The target is a type II toxin-antitoxin system death-on-curing family toxin from Phycisphaerae.

Target sequence: MPEIVFLSPEDVIQIHRDQIEKYGGSPEVRDSGLLASAISTPESSFQGEYLHPSLPAMGAAYMFHLIQNHPFIDGNKRTGSMCALIFLNQNWAHLQVTVDQLGEMAFGIARSDLSKDQVIEIFEQHVEPYDSSDD

Starting minibinder sequence: DEEEEAEKLMEEIEKMAEELEKEYGGEDADFTFRILILMLRIYLRRVSKGEATGDELLEKIKFFIDDLAKRIKAKKQ

In silico complex, binder last:
């Protein structure tokens, strides 16, 4: 089984600060417990098996939980979206959607119009590996 | 030294991002470069803490620069 590269709390904080620097807003964490929960959920396992058993499912979990948990004062949608994309890219995959589609998904999560299972399904349909199949 | 080399590469990538954004003028270019810049900053931090090697950073840089160039040429067509 290939070793999966997960995002650390430091990675997520760095991504959030970049979004705030670029687009404005408060850099403050609203709830550090909800932040830690959102960061740890994608790599959660039981009896040696991941609860999110694929790269797309793990990416979706980052996006869903960072947006739904609302751990930052500002930038939760952008941070959740970027964390999912960066996680996938670190693992030699990418989410094949447009910027508009990504934004619509983020709004859908924030408004509770999309369930976690729906976000996972979208990721599973649109995540592609970078390997030789990319060409 | 690896940290210094990585910072120079990051500057080169940012300069390349500016040139491509100027030529293609797209939010796609800005979005893609934002991902690349963030990944490189994360790997730079990991290298500086001994959690990753400079070779891993260089491999990631080369791969994503090539991928970005492909995407930009495809859109220019």
């Amino acid at each position: 089984m290939p070793e999966i590269v997960f995002l650390s709390p430091e990675d997520v904080i760095q991504i959030h600060r970049d979004q705030i620097e670029k687009y404005g807003g408060s850099p403050e964490v609203r709830d550090s417990g909800l932040l830690a929960s959102a960061i740890s959920t994608p790599e959660s396992s039981f009896q040696g098996e991941y609860l999110h058993p694929s790269l797309p499912a793990m990416g979706a979990a980052y996006m869903f939980h960072l947006i739904q948990n609302h751990p930052f004062i500002d930038g939760n949608k952008r941070t959740g979206s970027m964390c999912a994309l960066i996680f996938l890219n670190q693992n030699w995959a990418h989410l094949q959607v447009t910027v508009d589609q990504l934004g619509e998904m983020a709004f859908g999560i924030a408004r509770s119009d999309l369930s976690k299972d729906q976000v996972i399904e979208i990721f599973e349909q649109h995540v592609e590996p970078y390997d030789s199949s990319d060409d | 030294d690896e940290e210094e080399e990585a910072e120079k590469l990051m500057e080169e990538i940012e300069k390349m991002a500016e040139e491509l954004e100027k030529e293609y003028g797209g939010e796609d270019a800005d979005f893609t470069f934002r991902i690349l810049i963030l990944m490189l900053r994360i790997y730079l931090r990991r290298v500086s803490k001994g959690e990753a090697t400079g070779d891993e950073l260089l491999e990631k840089i080369k791969f994503f620069i090539d991928d970005l160039a492909k995407r930009i040429k495809a859109k220019k067509q």

Every structure and binding outcome here comes from computer predictions of the complex, not from measurements.

We begin with the binder carrying F31A/R34E/R45E, which is predicted to underperform the starting design. F31 had rested against the target's M82, L85, V99 and L102, while the two arginines formed salt bridges with its D18 and D11. The variant has no reliable placement, plausibly because it strips away hydrophobic bulk and sets acids against acids. We keep the starting design.

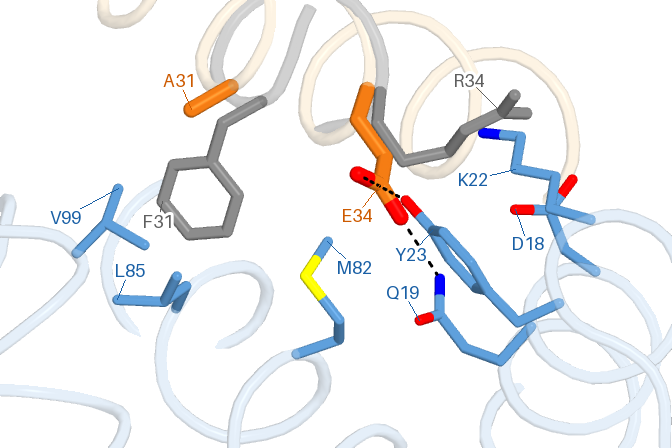
R34E and F31A, with old side chains in gray, new ones in orange, and target residues including D18, K22, M82 and L85 in blue. In every panel, a dashed line is a polar contact in that particular model; the description keeps to bonds found in a majority of the models.

Let's talk about R34H/M39H/R41K/E59Y. It helps predicted binding and becomes the best design so far. H34 hydrogen bonds to target D18, and H39 takes over methionine's contacts with target I86, N89 and Q90. Y59 lies against target W92, which the glutamate only grazed. K41 gives up a salt bridge to target D18, so the added aromatic contact may help offset lost charge pairing.

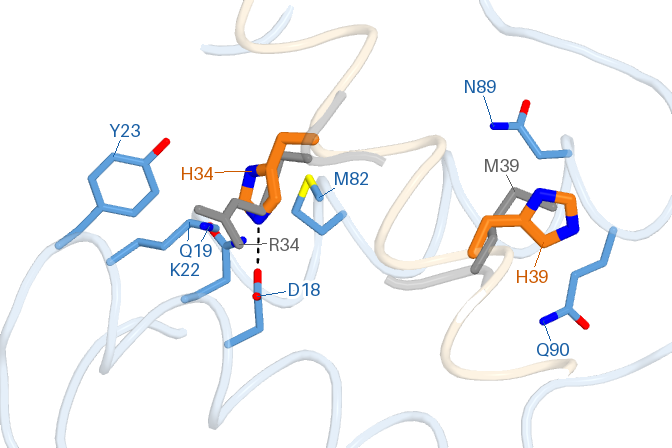
R34H and M39H near target D18, K22, N89 and Q90.

The R45H/F64L variant, set against the best design so far, is predicted to be a far weaker binder and is dropped. R45 had paired with the target's E10 and D11, and F64 had leaned on its W92 and Y130. Either loss could matter, and no dependable model of the complex emerges to separate them.

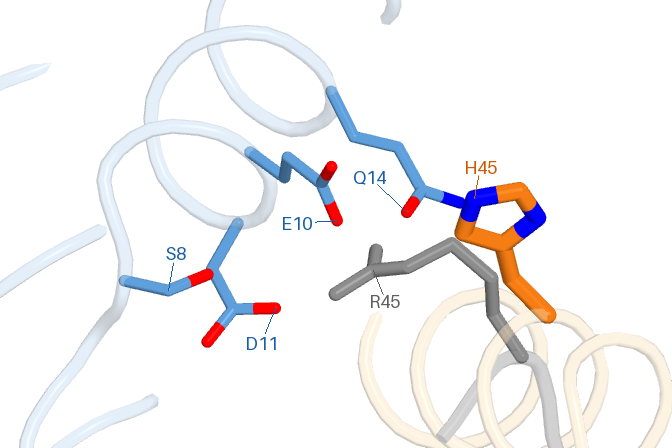
R45H beside target E10, D11 and Q14.

With E27P/K49N/D66R in place, the binder's hold is expected to tighten, so all three replacements stay. P27 removes a negative charge near target D100, which probably eases repulsion. N49 sacrifices a salt bridge to target E10, and position 66 has no lasting contact either way. Elsewhere, binder D28 meets target T98, while binder H39 and K60 gain hydrogen bonds to target Q90 and N89.

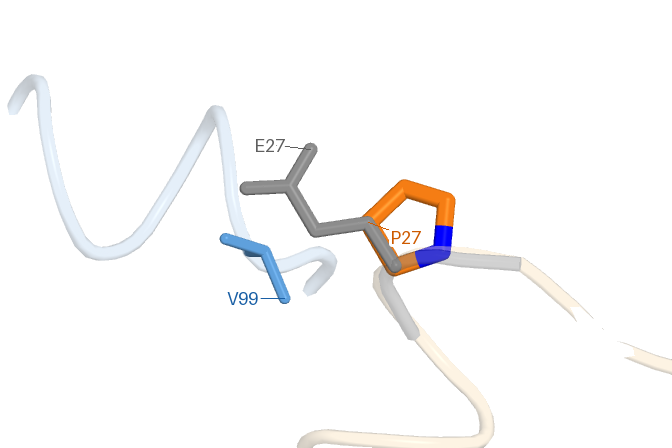
E27P beside target V99.

Next comes the binder carrying I35V/I42V, which roughly matches the best design so far in predicted binding and is not adopted. Each valine is one carbon smaller than the isoleucine it replaces. V35 still touches target M82 and L85, while V42 keeps target D11, Q14 and I15 but lets go of I86. Both sites seem to tolerate trimming.

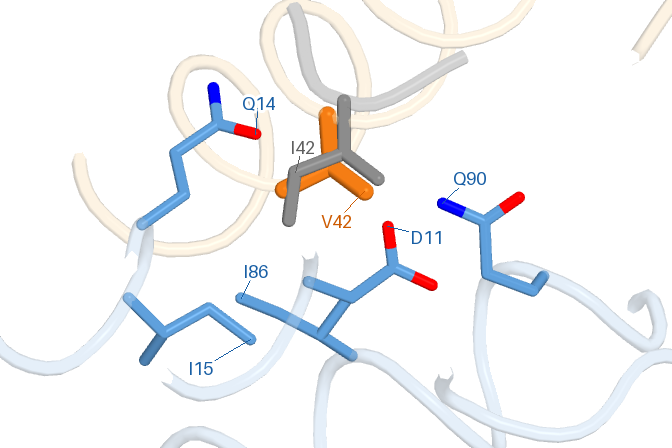
I42V among target D11, Q14, I15 and I86.

Consider I42V/D67F. It improves modelled binding and is carried forward. D67 had no consistent partner, whereas F67 settles against target Y130. V42 keeps target D11 and I15 but no longer reaches Q14 or I86. Since that valine was part of a neutral step before, the new aromatic contact is the likelier source of the gain.

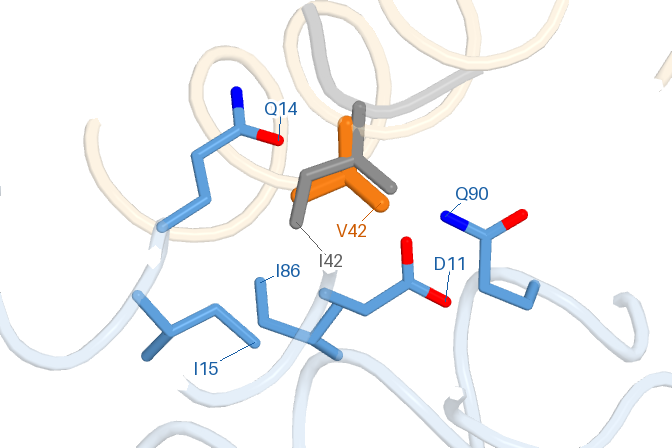
I42V with target D11, I15, I86 and Q90.

The T32E/L36I variant is computed to be a stronger binder and becomes the best design so far. Position 32 has no regular contact before or after, and I36 only brushes target N89 and Y130. Binder K60 picks up contact with target Q90, but these small shifts do not clearly explain the improvement.

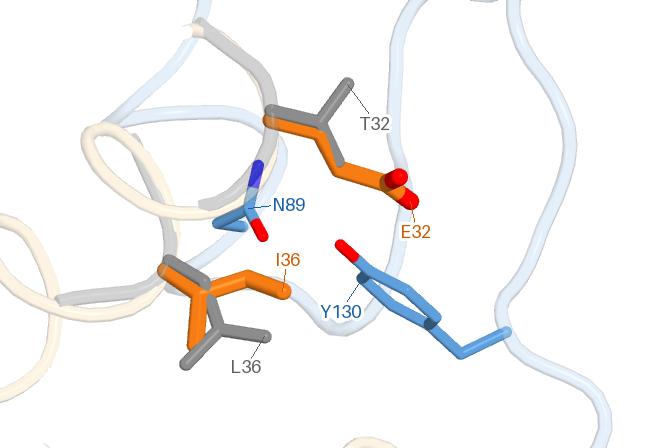
L36I and T32E with target N89 and Y130.

When I35R/L38F/R46E/K70T is present, the predicted hold loosens sharply, leaving no trustworthy bound arrangement, and the set is discarded. R35 brings charge to the hydrophobic patch of target M82, L85 and I86, and F38 adds bulk where leucine met target I15, D18 and I86. E46 reverses a charge that paired with target D11, while T70 replaces a lysine that reached target D134 and D135. Any of these could contribute.

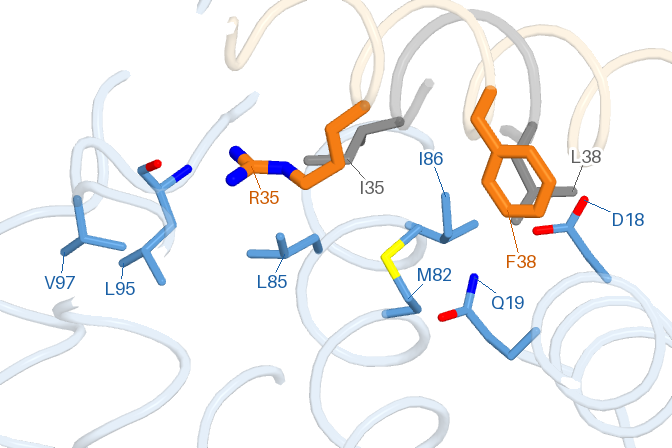
I35R and L38F laid onto the earlier design's pose, near target D18, M82, L85 and I86.

Now take the binder carrying I35M/K41H/K60V, which falls far short of the best design so far in predicted binding and is set aside. M35 trades target L85 for N89, and H41 retains a backbone hydrogen bond to target Q14. V60 loses lysine's hydrogen bond to the backbone of target N89 and its contact with Q90, and scarcely reaches W92. Valine may simply be too short there, though this step does not isolate it.

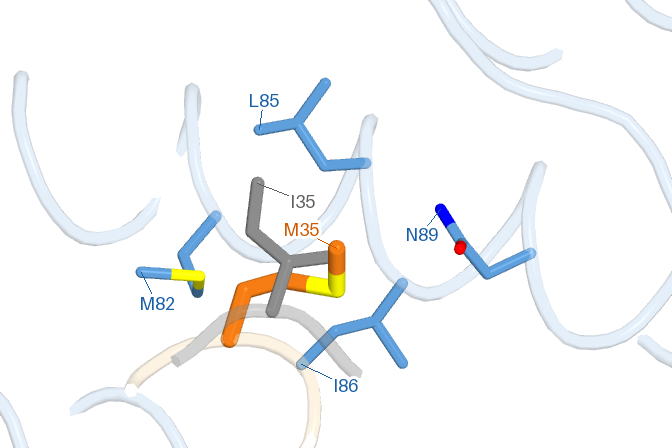
I35M among target M82, L85, I86 and N89.

Let's turn to F31L/I35V/L58I. It helps predicted binding, and we keep it. L31 holds on to target L85 and V99 while giving up M82 and L102. V35 keeps target M82 and L85 and exchanges I86 for N89, while position 58 stays off the interface. Smaller hydrophobic side chains may let the helix seat more comfortably, but the contacts alone don't account for the gain.

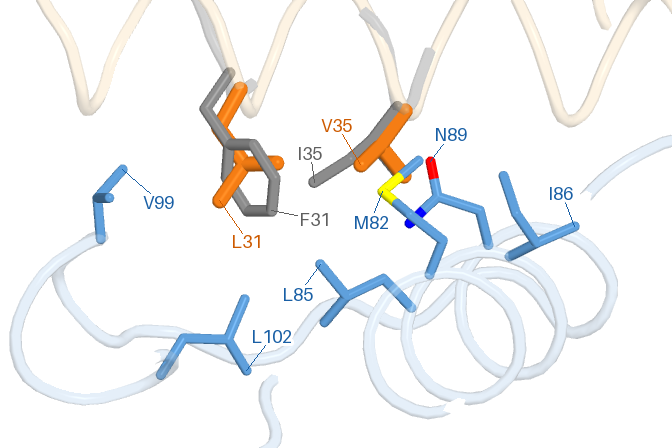
F31L and I35V near target M82, L85, N89 and V99.

The D1S/D30A variant is modelled as about equivalent to the best design so far and is not retained. Neither position engages the target consistently, with or without its negative charge, which fits the lack of effect.

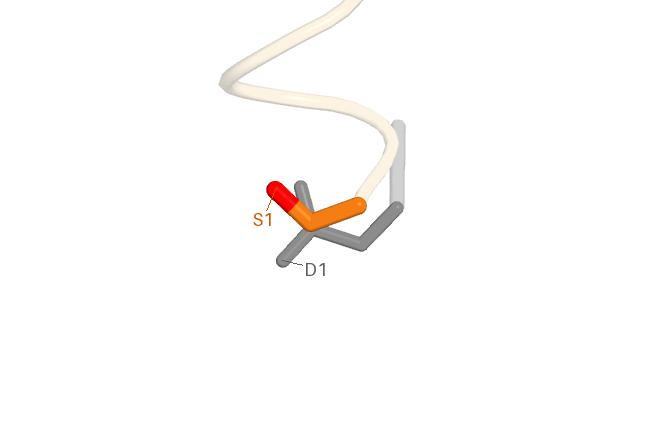
D1S, with no target residue close enough to draw.

Given L31H/L38R/F63T/F64Y, the binder's grip is expected to weaken greatly, so the step is abandoned. The leucines had covered target residues including L85, V99, I15 and I86, and the phenylalanines between them met target W92 and Y130. No convincing complex is predicted, perhaps because all four replacements add polarity at largely nonpolar contacts.

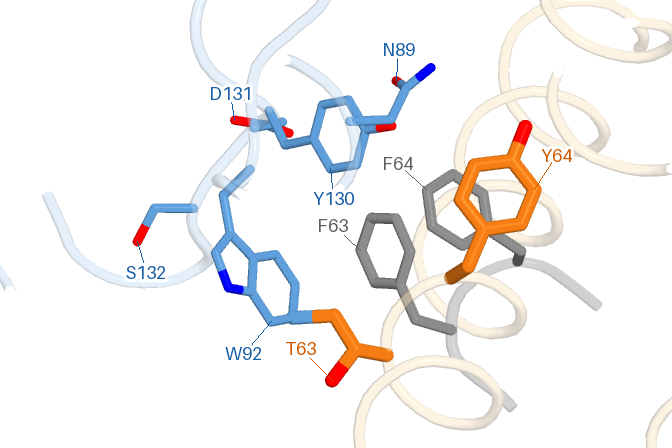
F64Y and F63T near target N89, W92 and Y130.

Here is the binder carrying L31V/V42R/R46Y, which is predicted to trail the best design so far by a wide margin and is dropped. V31 keeps target V99 but loses L85. Y46 forfeits arginine's salt bridge to target D11 and its hydrogen bond to the backbone of target F6. R42 makes its own bridge to target D11 but leaves I15, as does binder L38. The new charge pair apparently cannot repay these losses.

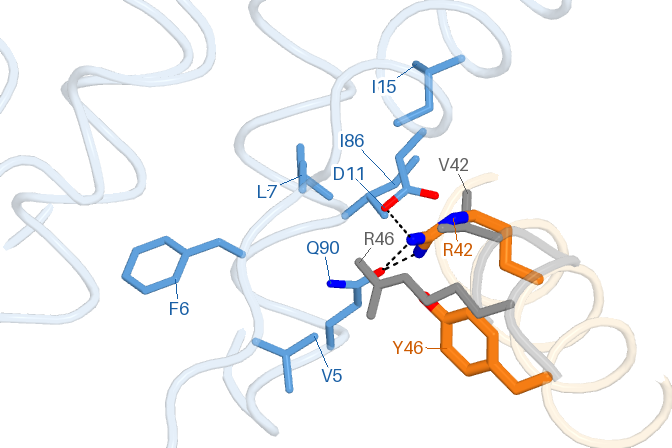
V42R and R46Y near target F6, D11, I15 and Q90.

What about V35Y/I36L/H39Y? It badly hurts predicted binding and goes no further. Both tyrosines touch the same target residues as their predecessors, but position 39 loses its backbone hydrogen bond to target Q90. L36 makes no lasting contact, and binder F67 parts from target Y130. The larger rings may be nudging the binder out of position.

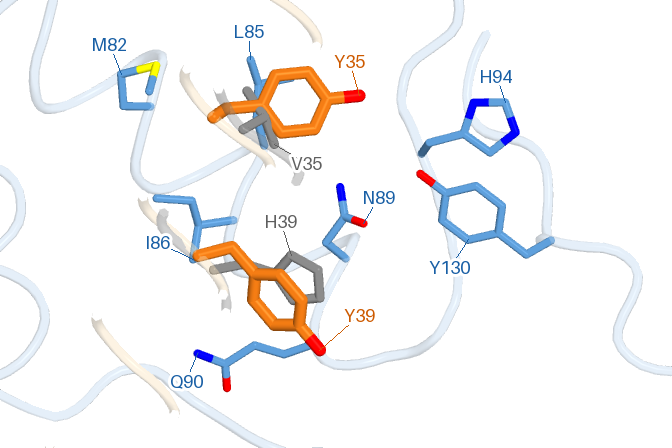
V35Y and H39Y near target M82, L85, I86, N89 and Q90.

The Y24F/G26D variant is predicted to bind about as well as the best design so far, which stays unchanged. These positions lie in the binder's first helix and the following loop, and neither has a stable target contact before or after.

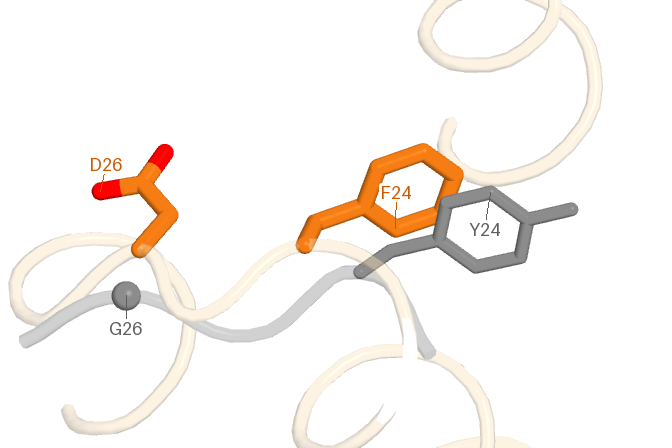
Y24F and G26D, with no target residue near enough to draw.

With K8R/L38M/E51K present, the computed hold stays about level, and the replacements are not kept. M38 meets the same target I15, D18 and I86 as leucine did, suggesting that a flexible hydrophobic chain of similar size can stand in. Binder positions 8 and 51 remain without a regular partner.

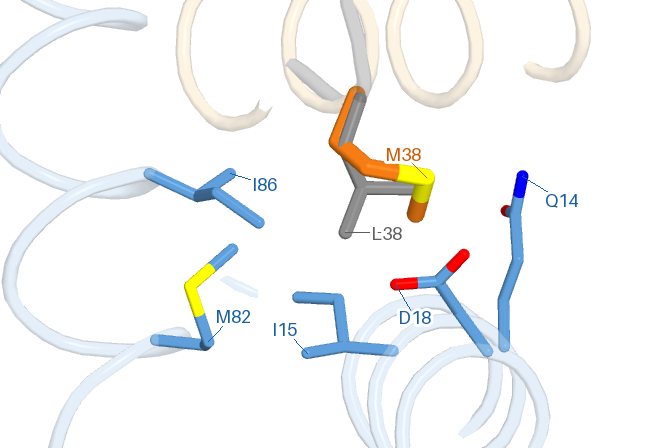
L38M among target I15, D18 and I86.

The binder carrying P27A/H34Y/I36V/E56L underperforms the best design so far in predicted binding and is passed over. A27 still meets target V99, while V36 and L56 only skim the target. Y34 keeps the hydrogen bond to target D18 and adds contacts with its Q19, K22 and M82, but binder L38 loses target I15 and binder V35 trades target N89 for I86. Extra contacts at one site may come at the expense of its neighbors.

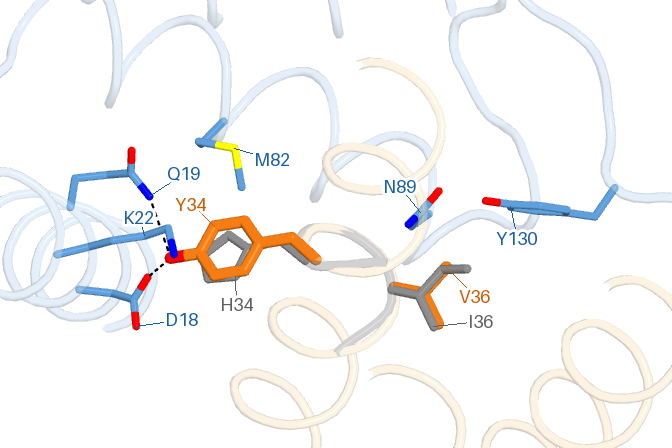
H34Y and I36V near target D18, Q19, K22, N89 and Y130.

Let's look at V35L/I36Y/R46V/F64L. It severely harms modelled binding, yields no credible placement and is rejected. V46 cannot reproduce arginine's bonds to target D11 and F6, and L64 removes a ring that lay against target Y130. L35 and Y36 also add bulk near target N89, so lost contacts and crowding are both possible causes.

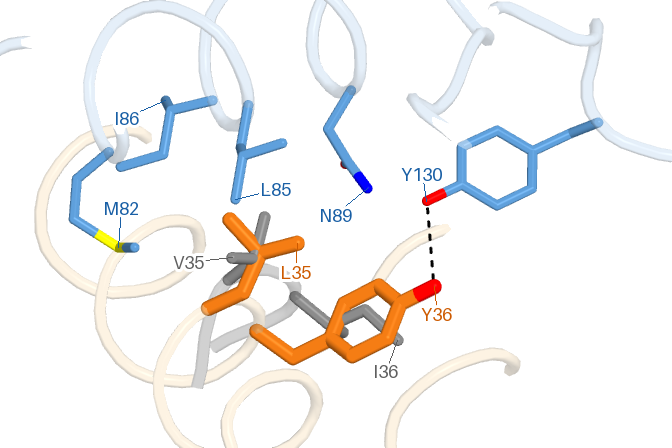
V35L and I36Y near target M82, L85, N89 and Y130.

The K41F/F64R variant, compared with the best design so far, is predicted to be a much weaker binder and is left behind. F41 preserves the backbone hydrogen bond to target Q14. R64 only grazes target N89, W92 and Y130, where phenylalanine sat against Y130, and binder H39 and K60 lose their hydrogen bonds to target Q90 and N89. This suggests that a charge at binder position 64 unsettles the aromatic cluster, although F41 may contribute.

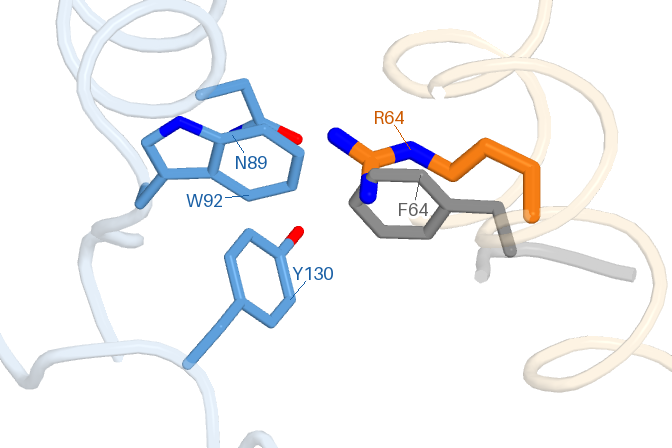
F64R near target N89, W92 and Y130.

The best design overall is the one reached with F31L/I35V/L58I. Its full set of changes is E27P/F31L/T32E/R34H/I35V/L36I/M39H/R41K/I42V/K49N/L58I/E59Y/D66R/D67F. It is predicted to bind far better than the start, with a confidently modelled interface.

Final sequence: DEEEEAEKLMEEIEKMAEELEKEYGGPDADLEFHVIILHLKVYLRRVSNGEATGDELIYKIKFFIRFLAKRIKAKKQ

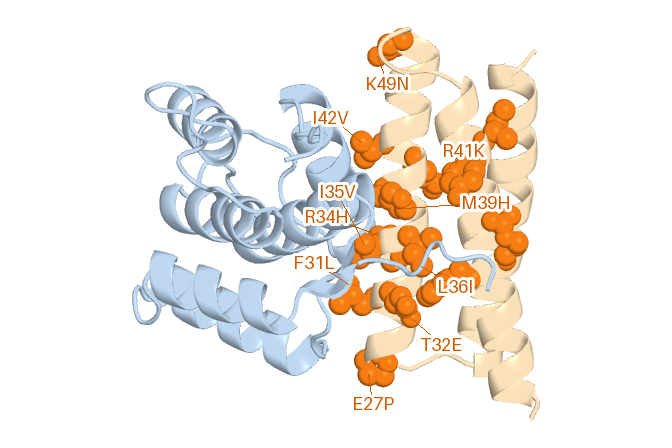
The whole final complex, with the target in pale blue, the binder in pale orange and side chains that differ from the start as orange spheres.

For this target, the predictions favor a binder whose second helix presents modest hydrophobic side chains. Binder L31, V35, L38 and V42 together cover target I15, M82, L85, I86 and V99. Polar residues flank them: binder H34 bonds to target D18, binder H39 sits against target I86, N89 and Q90, and binder R45 and R46 both pair with target D11. An uncharged residue at binder position 27 appears to suit the area near target D100.

On the binder's third helix, the predictions favor aromatic rings at 59, 63, 64 and 67 around target W92 and Y130, with a lysine at 60 reaching the backbone of target N89.

Because the replacements came in groups, what to avoid is an inference. The predictions lean against binders with very small residues at 31, tyrosine at 34, charges or large rings at 35 and 38, or arginine at 42. They also disfavor every variant tried that gives up binder R45, R46, K60 or F64.